Engineer: The target is Ribonuclease VapC from unclassified Halobacteriales, and the binder is a nanobody. Residues are numbered straight along each chain as shown.

Target: MKLLLDTNTLIASISEQNAAAERLLDADHDFCVALLSLMELRTVLTKKKQLEQSRVEQIIDGIAARTDVYALEREDALRAYRRQTDTLLYPIDCLLFSLADGIDAELVTFDTELQDAGAVAPGAVS

Starting nanobody: QVQLVESGGGLVQVGGSLRLSCVVSGSIESLDLLGWYRQAPGKRREMVADILGYAFTKYAGSVKGRFTISRDNAKKTSYLQMNNVKPEDTGVYYCRLLGRGDYWGQGTQVTVSS

Computed backbone of the complex, before any changes:
Amino acid sequence: MKLLLDTNTLIASISEQNAAAERLLDADHDFCVALLSLMELRTVLTKKKQLEQSRVEQIIDGIAARTDVYALEREDALRAYRRQTDTLLYPIDCLLFSLADGIDAELVTFDTELQDAGAVAPGAVS
Amino acid sequence: QVQLVESGGGLVQVGGSLRLSCVVSGSIESLDLLGWYRQAPGKRREMVADILGYAFTKYAGSVKGRFTISRDNAKKTSYLQMNNVKPEDTGVYYCRLLGRGDYWGQGTQVTVSS
């Protein structure tokens, strides 16, 4: 399956011993990451975890080498705008849903609000 | 400083299994990259497997599906489970920790016999 991982799922996969994330990433799927999610992750690692920039670059490069990285396109933003008018989700979350639709991927996240909106929990992926 | 000590190498028959361990004298951080490399005589050291964090694994094509890398940060240990070994798996196996620094073990010999 093609699976779009959000920033929270990336953090759980690299900084926590999480059985669901381990089973997910050990399975034979096409893992995708939004470029925006890598930029968010960079900010978390530098500002919250206070890692040196060279360490953060190694981590980002490692994820990019193991996933397909997608940039948002104009049409993704238009679909996100329409979704935002129908929900109380933050704009970034709407962009992730829109990107997942555009690349024919399932959005996978530990965030329960996003799961309630149609994303898939890491432990629910078959 | 950080020191890495490999163990579990030795003689194994073709098609057999062997588990390598790497004990770290310092600490392993969750964000450290842990790896296993190997070197056959007269060849360059090559990556066998690595793991970024707990879940982002990467394998050399020649070992994918046969070898499994794992980590146990509580025991300060990295593991390489080698299954269905082949003669070309013979070599010295080195563990690596890439984190605040880049550290290598001294190596453990694996010899696959027919």

Structures and binding outcomes alike are computed estimates here, and only experiments could confirm them.

Engineer: The first mutant is Y54→R + F56→S, both in CDR2. In the reference, Y54 packs on the target's S15, E16 and Q17 and pairs backbone to backbone with S13. F56 packs on L10, S13, I14, L25 and R66, and its backbone hydrogen-bonds to R66. Does this mutant bind more tightly than the reference?

Analyst: No, binding is predicted to be weaker, so the reference stays. The model finds no reliable placement for the mutant, so new contacts can't be read. Serine is small and polar where phenylalanine filled a greasy site, which may contribute, but the two replacements aren't separated.

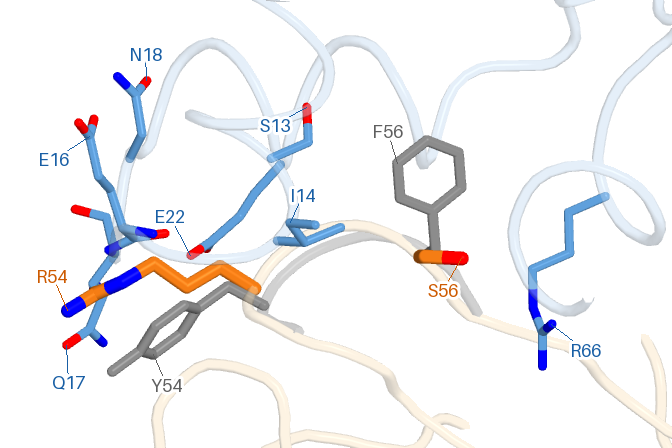
Y54→R and F56→S laid onto the earlier pose, near the target's S13, I14, E16, Q17 and R66; old side chains are gray, new ones orange, target residues blue. The close-ups each come from a single predicted structure, whose polar contacts are dashed; the discussion ignores those that don't recur across predictions.

Engineer: Now F56→L alone, at that same greasy site. I'm curious whether it leaves the target bound more firmly than the reference does.

Analyst: Yes, more firmly, by prediction, and L56 is carried forward. L56 packs on the target's I14, I63, R66 and T67, giving up L10, S13 and L25. Y54's backbone now pairs with I14 instead of S13. Leucine stays hydrophobic but is smaller, which probably suits this site better.

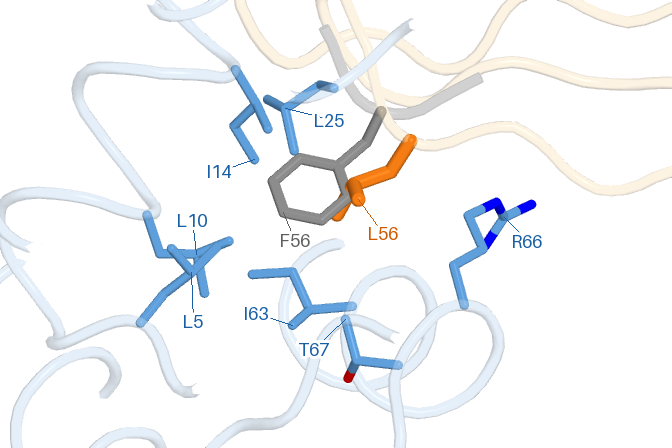
F56→L, with the target's I14, L25, I63, R66 and T67 among the residues drawn.

Engineer: Next, L52→I + Y54→H. In the new reference, L52 packs on the target's I14, G62 and I63, while Y54 packs on S15, E16 and Q17 and pairs with I14 through its backbone. What's the binding verdict?

Analyst: Unfavorable: much weaker predicted binding, and the reference is unchanged. There is no trustworthy pose to read. Isoleucine is as greasy as leucine but differently shaped, and histidine is smaller than tyrosine. Either change could matter, and this mutant can't say which does.

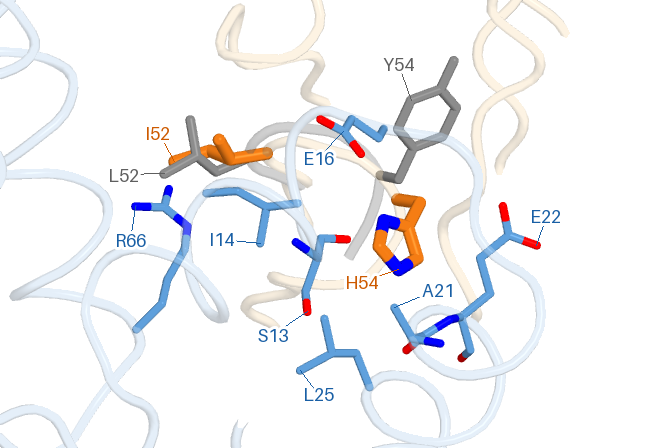
Y54→H and L52→I laid onto the earlier pose, near the target's S13, I14, E16, E22 and R66.

Engineer: D50, at the start of CDR2, forms a salt bridge with the target's R66. Would D50→F help or hurt the interaction?

Analyst: Neither, really: predicted binding is about the same, so D50 stays in the reference. F50 loses the salt bridge but packs on the target's G62 and A65. The likely reading is that hydrophobic contact makes up for the lost charge pairing.

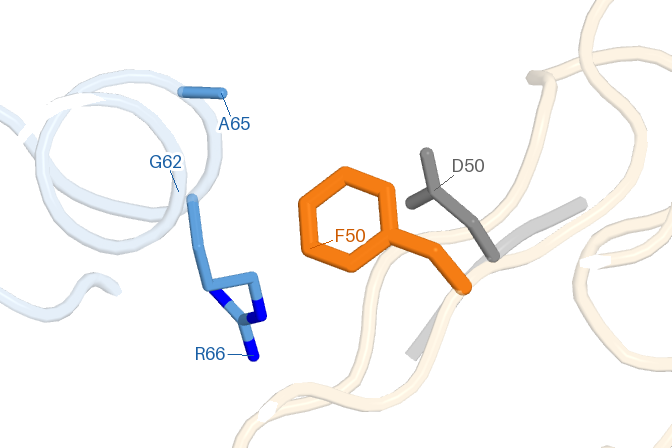
D50→F, with the target's G62, A65 and R66.

Engineer: Over in CDR3, L98 packs on the target's Q58 and hydrogen-bonds to it through its backbone. Give a verdict on L98→W: tighter, looser, or same binding?

Analyst: Looser, according to the predictions, and L98 is kept. W98 makes no steady contact with the target, so both links to Q58 disappear. Tryptophan's extra bulk may simply not settle against Q58 in this version of the binder.

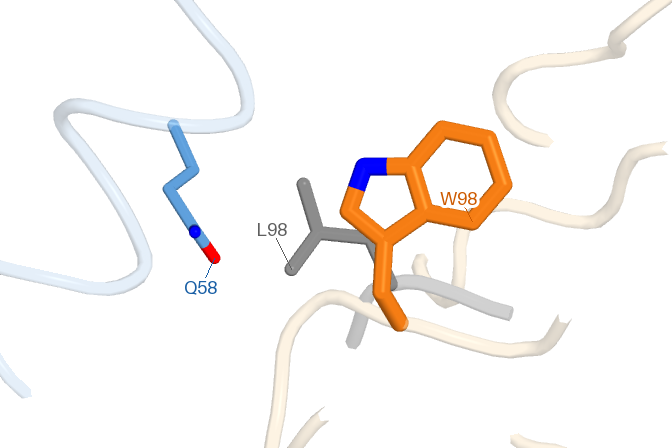
L98→W beside the target's Q58.

Engineer: Back to L52, which sits over the target's I14, G62 and I63. Is L52→Y bad news for binding?

Analyst: Yes, it's bad news: predicted binding is far weaker, and the reference holds. The model can't place this mutant with confidence. Tyrosine is larger than leucine and carries a polar hydroxyl, so it probably fits poorly in this hydrophobic spot.

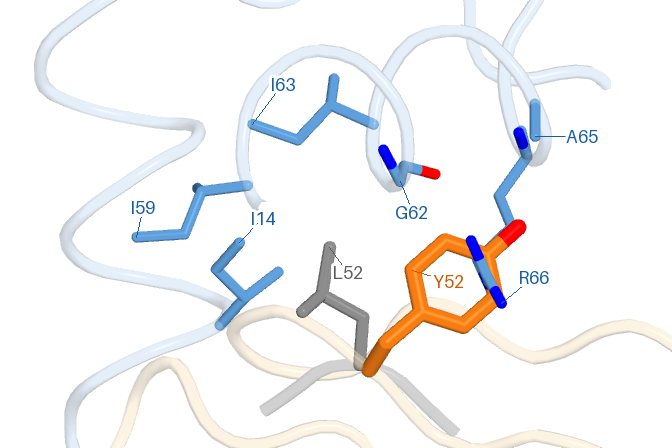
L52→Y laid onto the earlier pose, near the target's I14, I59, G62 and I63.

Engineer: D50 again, still paired with the target's R66, but this time D50→S. Does the mutant bind more tightly than the reference?

Analyst: No, it is predicted to bind far more weakly, and D50 remains. No dependable pose emerges. Serine has neither aspartate's charge to pair with R66 nor phenylalanine's greasy surface, which would explain why F50 was tolerated and S50 is not.

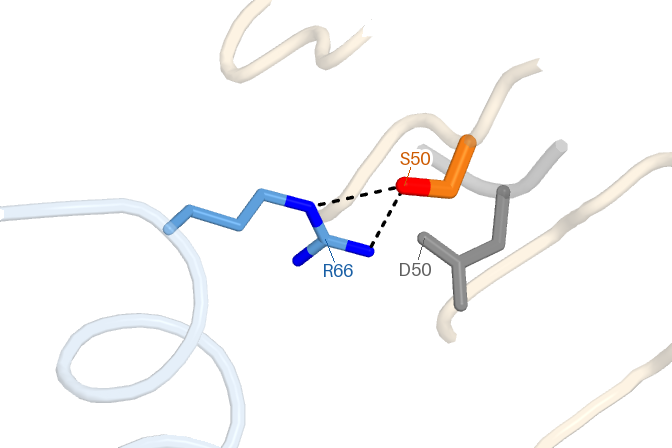
D50→S beside the target's R66.

Engineer: In CDR1, D32 forms a salt bridge with the target's R55. Does D32→Y leave the target bound more firmly?

Analyst: No, much less firmly, as far as the model can tell, so D32 stays. The mutant has no clear pose. Tyrosine is neutral and can't replace the charge pairing with R55, the likeliest reason for the loss.

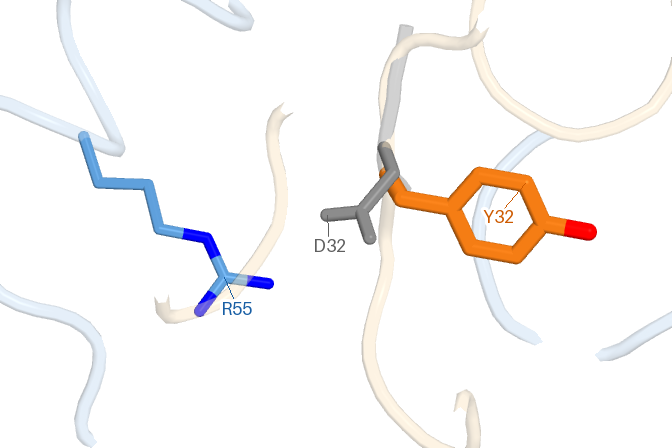
D32→Y beside the target's R55.

Engineer: L31, next door, packs on the target's I11, I14, S15 and I59. What's the verdict on L31→Y?

Analyst: Indifferent: no real change in predicted binding, and L31 is retained. Y31 keeps I14, S15 and I59, drops I11, and adds L45 and L51. Some neighboring contacts shift too: L52 loses I14 and L56 loses R66. Those losses may offset the ring's wider reach.

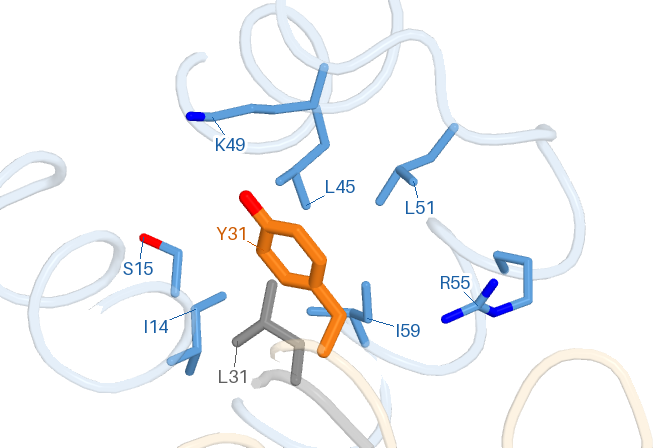
L31→Y, with the target's I14, S15, L45, L51 and I59 among the residues drawn.

Engineer: Y54 has only been changed alongside other residues so far. Here is Y54→L by itself, giving up a ring that packs on the target's S15, E16 and Q17. Help or hurt?

Analyst: Hurt, and badly, in the predictions; Y54 stays. The pose is too uncertain to show what L54 touches. Leucine lacks both the aromatic ring and the hydroxyl, so it is probably a poor match for this largely polar patch.

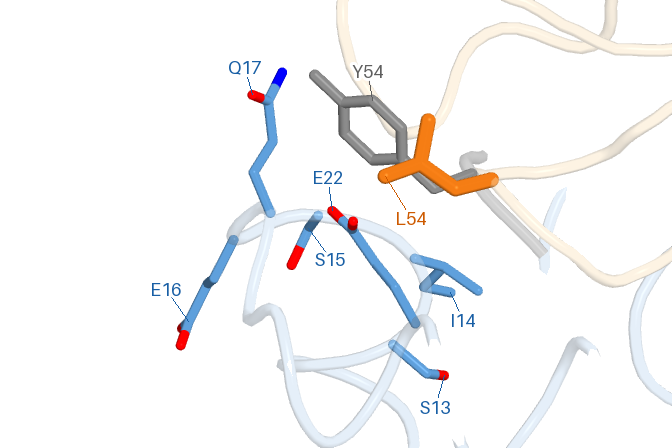
Y54→L, with the target's S13, I14, S15, E16 and Q17 among the residues drawn.

Engineer: Now L33→E + G99→T, in CDR1 and CDR3. Both old residues make only marginal contact: L33 with the target's R66, G99 with R55 and Q58. Tighter, looser, or same?

Analyst: Looser, by prediction, and the reference is unchanged. The model gives no reliable pose. Glutamate brings a charge and threonine adds bulk to a glycine position, but the pair doesn't reveal which matters. Slight contact with the target clearly doesn't guarantee that a position is free to change.

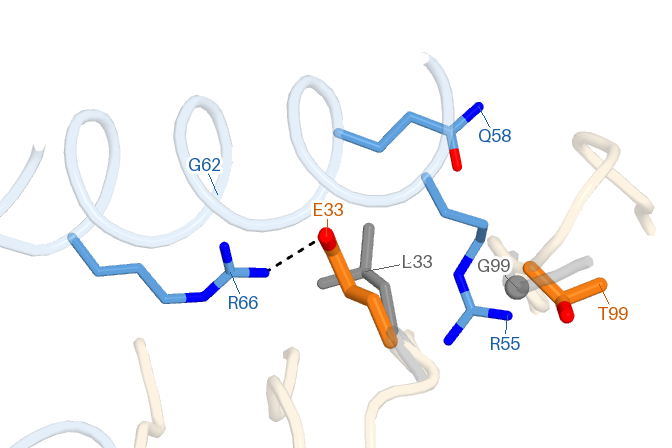
L33→E and G99→T, with the target's R55, Q58, G62 and R66.

Engineer: The next mutant is L31→W + A55→Q. L31 packs on the target's I11, I14, S15 and I59; A55, in CDR2, packs on L25. Is this bad news for binding?

Analyst: Neither good nor bad: predicted binding is about the same, and neither replacement is kept. W31 holds all of L31's contacts and adds L45. Q55's side chain hydrogen-bonds to the backbone of S13 and E16 and packs on S13, A21 and E22. Those extra contacts bring no predicted gain, and the contacts don't explain why.

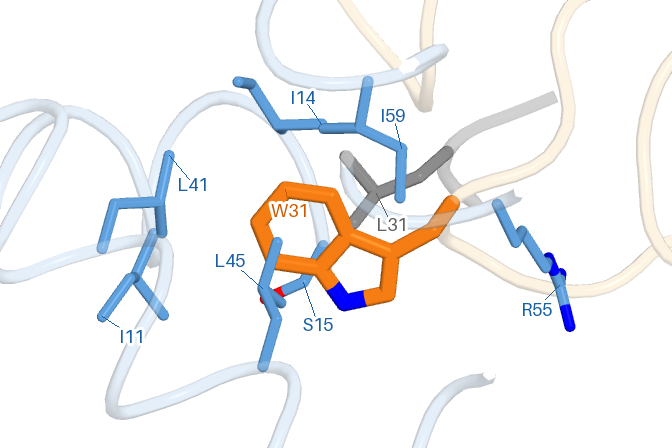
L31→W, with the target's I11, I14, S15, L45 and I59 among the residues drawn.

Engineer: L31→W returns, now with D50→F, which trades the salt bridge to the target's R66 for a ring. Does this mutant bind more tightly than the reference?

Analyst: Yes, it is predicted to bind more tightly, and both W31 and F50 are carried forward. W31 packs on I11, I14, S15, L41, L45, L51 and I59, while F50 packs on G62 and A65. Two large aromatic side chains probably bury more hydrophobic surface together. F50 alone was neutral and W31 hasn't been tried alone, so the gain belongs to the pair.

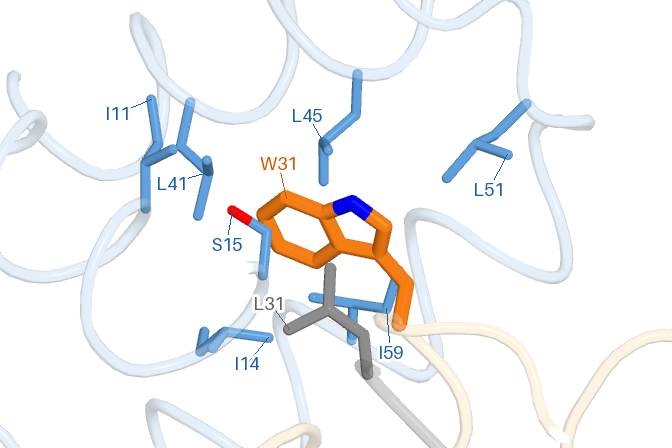
L31→W, with the target's I11, I14, S15, L41, L45, L51 and I59.

Engineer: With that new reference, L98→W comes round again. L98 still packs on the target's Q58. I'm curious whether the mutant holds the target more firmly this time.

Analyst: Yes, more firmly, the model predicts, so W98 joins the reference. W98 now packs on Q58, which it failed to do steadily before. L33 also gains Q58 and I59, and L52 gains I63. The same replacement was unfavorable before W31 and F50 were present, so its value seems to depend on its surroundings. The contacts don't show how.

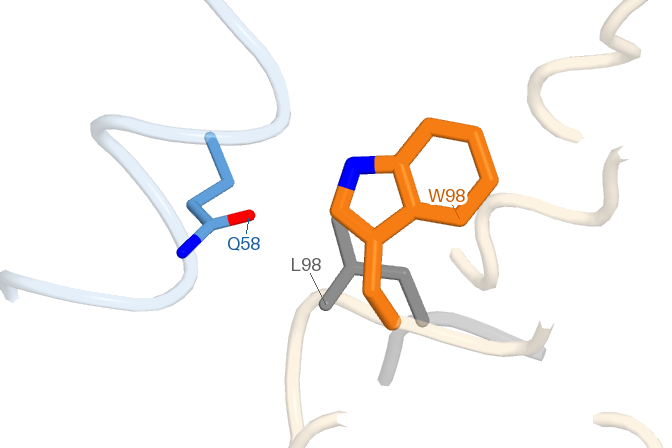
L98→W beside the target's Q58.

Engineer: Next, A55→W + R100→W. A55 packs on the target's S13 and E22 and pairs with S13 through its backbone. R100, in CDR3, packs on R55 despite their like charges. What's the verdict?

Analyst: Unfavorable: much weaker predicted binding, and the reference stands. No pose is clear enough to interpret. Tryptophan is far larger than alanine and may not fit at 55, but R100 changed as well, so the blame can't be assigned.

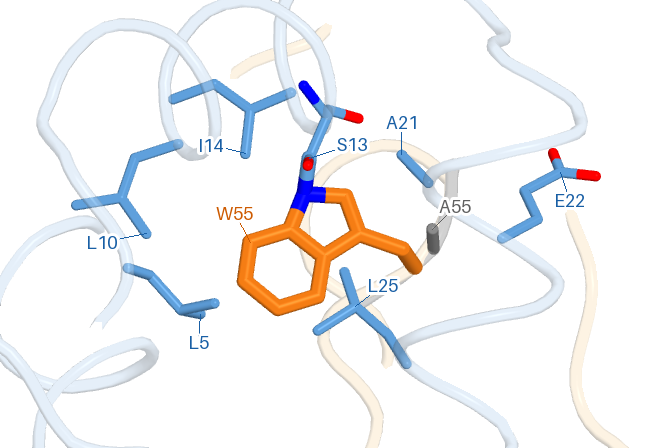
A55→W, with the target's S13, A21, E22 and L25 among the residues drawn.

Engineer: L56 now packs on the target's I14, I63 and R66. Would L56→N help or hurt?

Analyst: Hurt, by a wide margin in the predictions, so L56 stays. The binder shifts on the target. N56's side chain hydrogen-bonds to the backbone of D26 and to D28, and N73 gains a hydrogen bond to E16, but W31 loses I11 and S15. Polar asparagine is probably a poor substitute for leucine at this hydrophobic site.

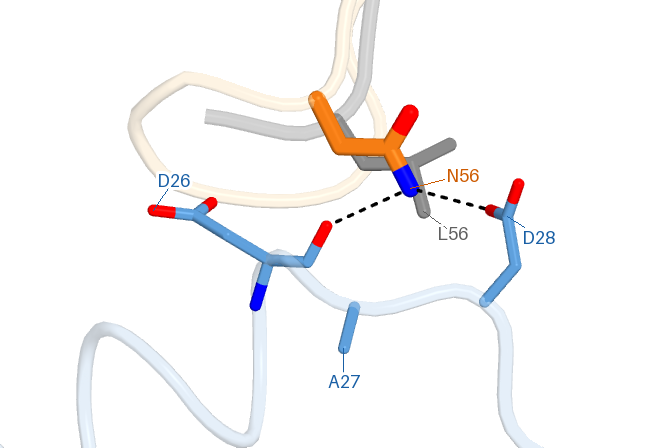
L56→N, with the old binder laid onto the new pose, near the target's D26, A27 and D28.

Engineer: Then L33→I + F50→W. L33 packs on the target's Q58 and I59, F50 on G62 and A65. Tighter, looser, or same?

Analyst: Much looser, by prediction, and both old residues remain. The model offers no confident placement. Tryptophan may be too large beside G62 and A65, but isoleucine's different shape could also be at fault.

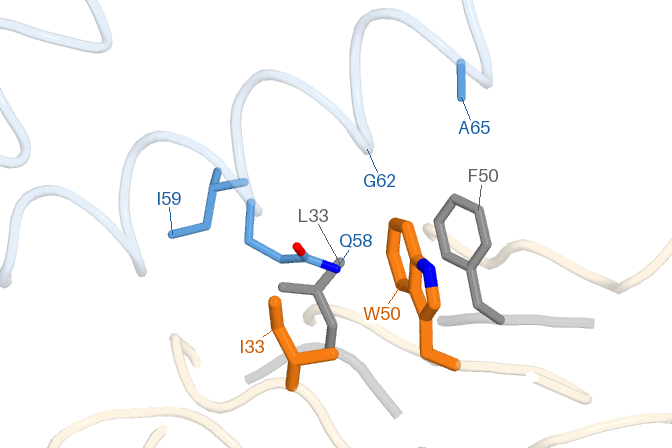
F50→W and L33→I, with the target's Q58, I59, G62 and A65.

Engineer: Now Y54→F + G99→S. Y54 still packs on the target's S15, E16 and Q17 and pairs with I14 through its backbone; G99 lies close to R55 and Q58 with little contact. Is this bad news?

Analyst: Yes, very bad news in the predictions, and the reference is unchanged. Again the pose is unreliable. Phenylalanine keeps the ring and loses only the hydroxyl, while serine adds a side chain where glycine has none. Either could be responsible.

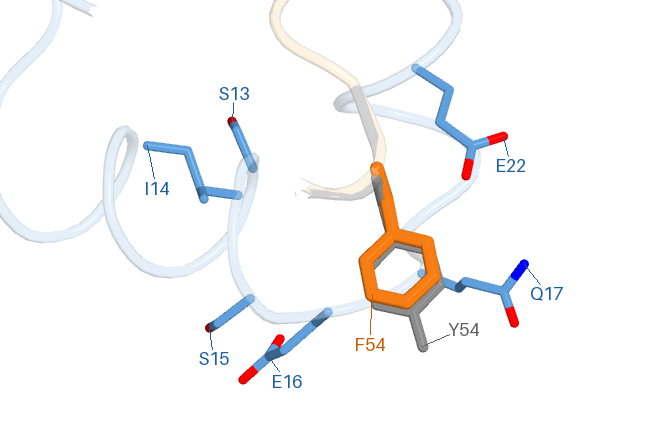
Y54→F, with the target's S13, I14, S15, E16 and Q17 among the residues drawn.

Engineer: What about G99→F alone, at that same glycine near the target's R55 and Q58? Does it bind more tightly?

Analyst: No, it is predicted to bind far more weakly, so G99 stays. No clear pose results. Phenylalanine is very bulky for a position that holds glycine, so crowding is the likely cause.

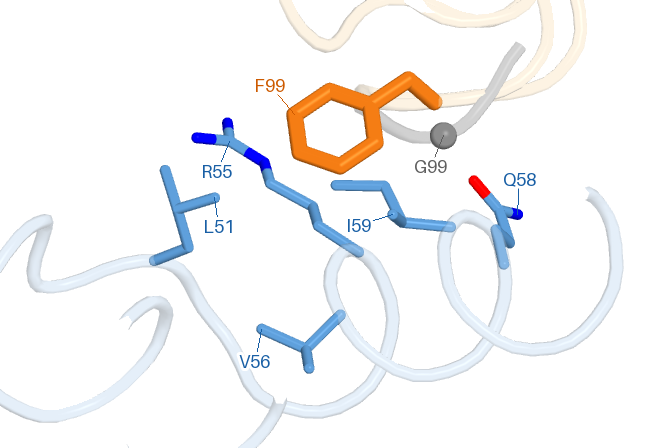
G99→F, with the target's L51, R55, V56, Q58 and I59.

Engineer: Which design finishes as the best?

Analyst: The reference carrying L31→W, D50→F, F56→L and L98→W. It is predicted to bind far better than the starting nanobody.

Final nanobody: QVQLVESGGGLVQVGGSLRLSCVVSGSIESWDLLGWYRQAPGKRREMVAFILGYALTKYAGSVKGRFTISRDNAKKTSYLQMNNVKPEDTGVYYCRLWGRGDYWGQGTQVTVSS

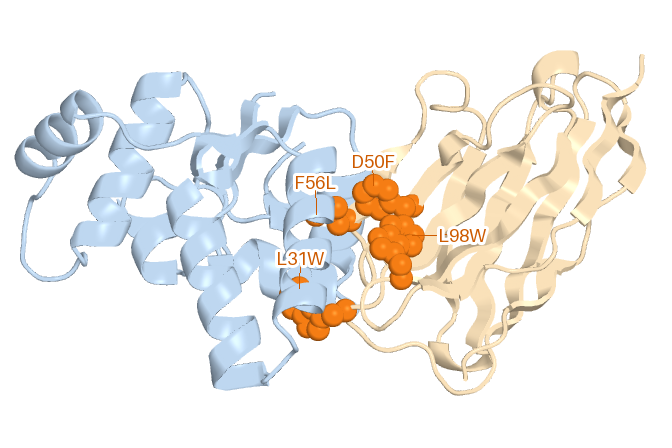
The whole final complex, with the target pale blue, the binder pale orange, and the side chains that differ from the start shown as orange spheres.

Engineer: So what does this target want from a binder?

Analyst: The predictions favor a greasy center with charge pairing beside it. Position 56 wants a medium-sized hydrophobic side chain: leucine outdoes phenylalanine, and asparagine fares badly. Position 52 favors leucine; tyrosine is strongly disfavored, while isoleucine was tested only alongside Y54→H. At 31, a large aromatic can reach the target's I14, L45 and I59, but its benefit appeared only with F50. Position 50 needs either aspartate's charge for R66 or phenylalanine's surface for G62 and A65; serine supplies neither.

Engineer: And the rest?

Analyst: Keep D32 for its salt bridge with the target's R55. E29 pairs with R55 too, though it was never varied. Keep Y54: leucine alone is heavily penalized, and arginine, histidine and phenylalanine all appeared in losing pairs. Keep G99, since phenylalanine there is predicted to be very costly. Tryptophan at 98 is worth having only once W31 and F50 are in place. L33 and A55 are best left alone, with less certainty, because they changed only in pairs. R100 sits near R55 with the same charge, and its own contribution remains open. Above all, avoid polar replacements in the greasy center, and retest a failed replacement when its surroundings change.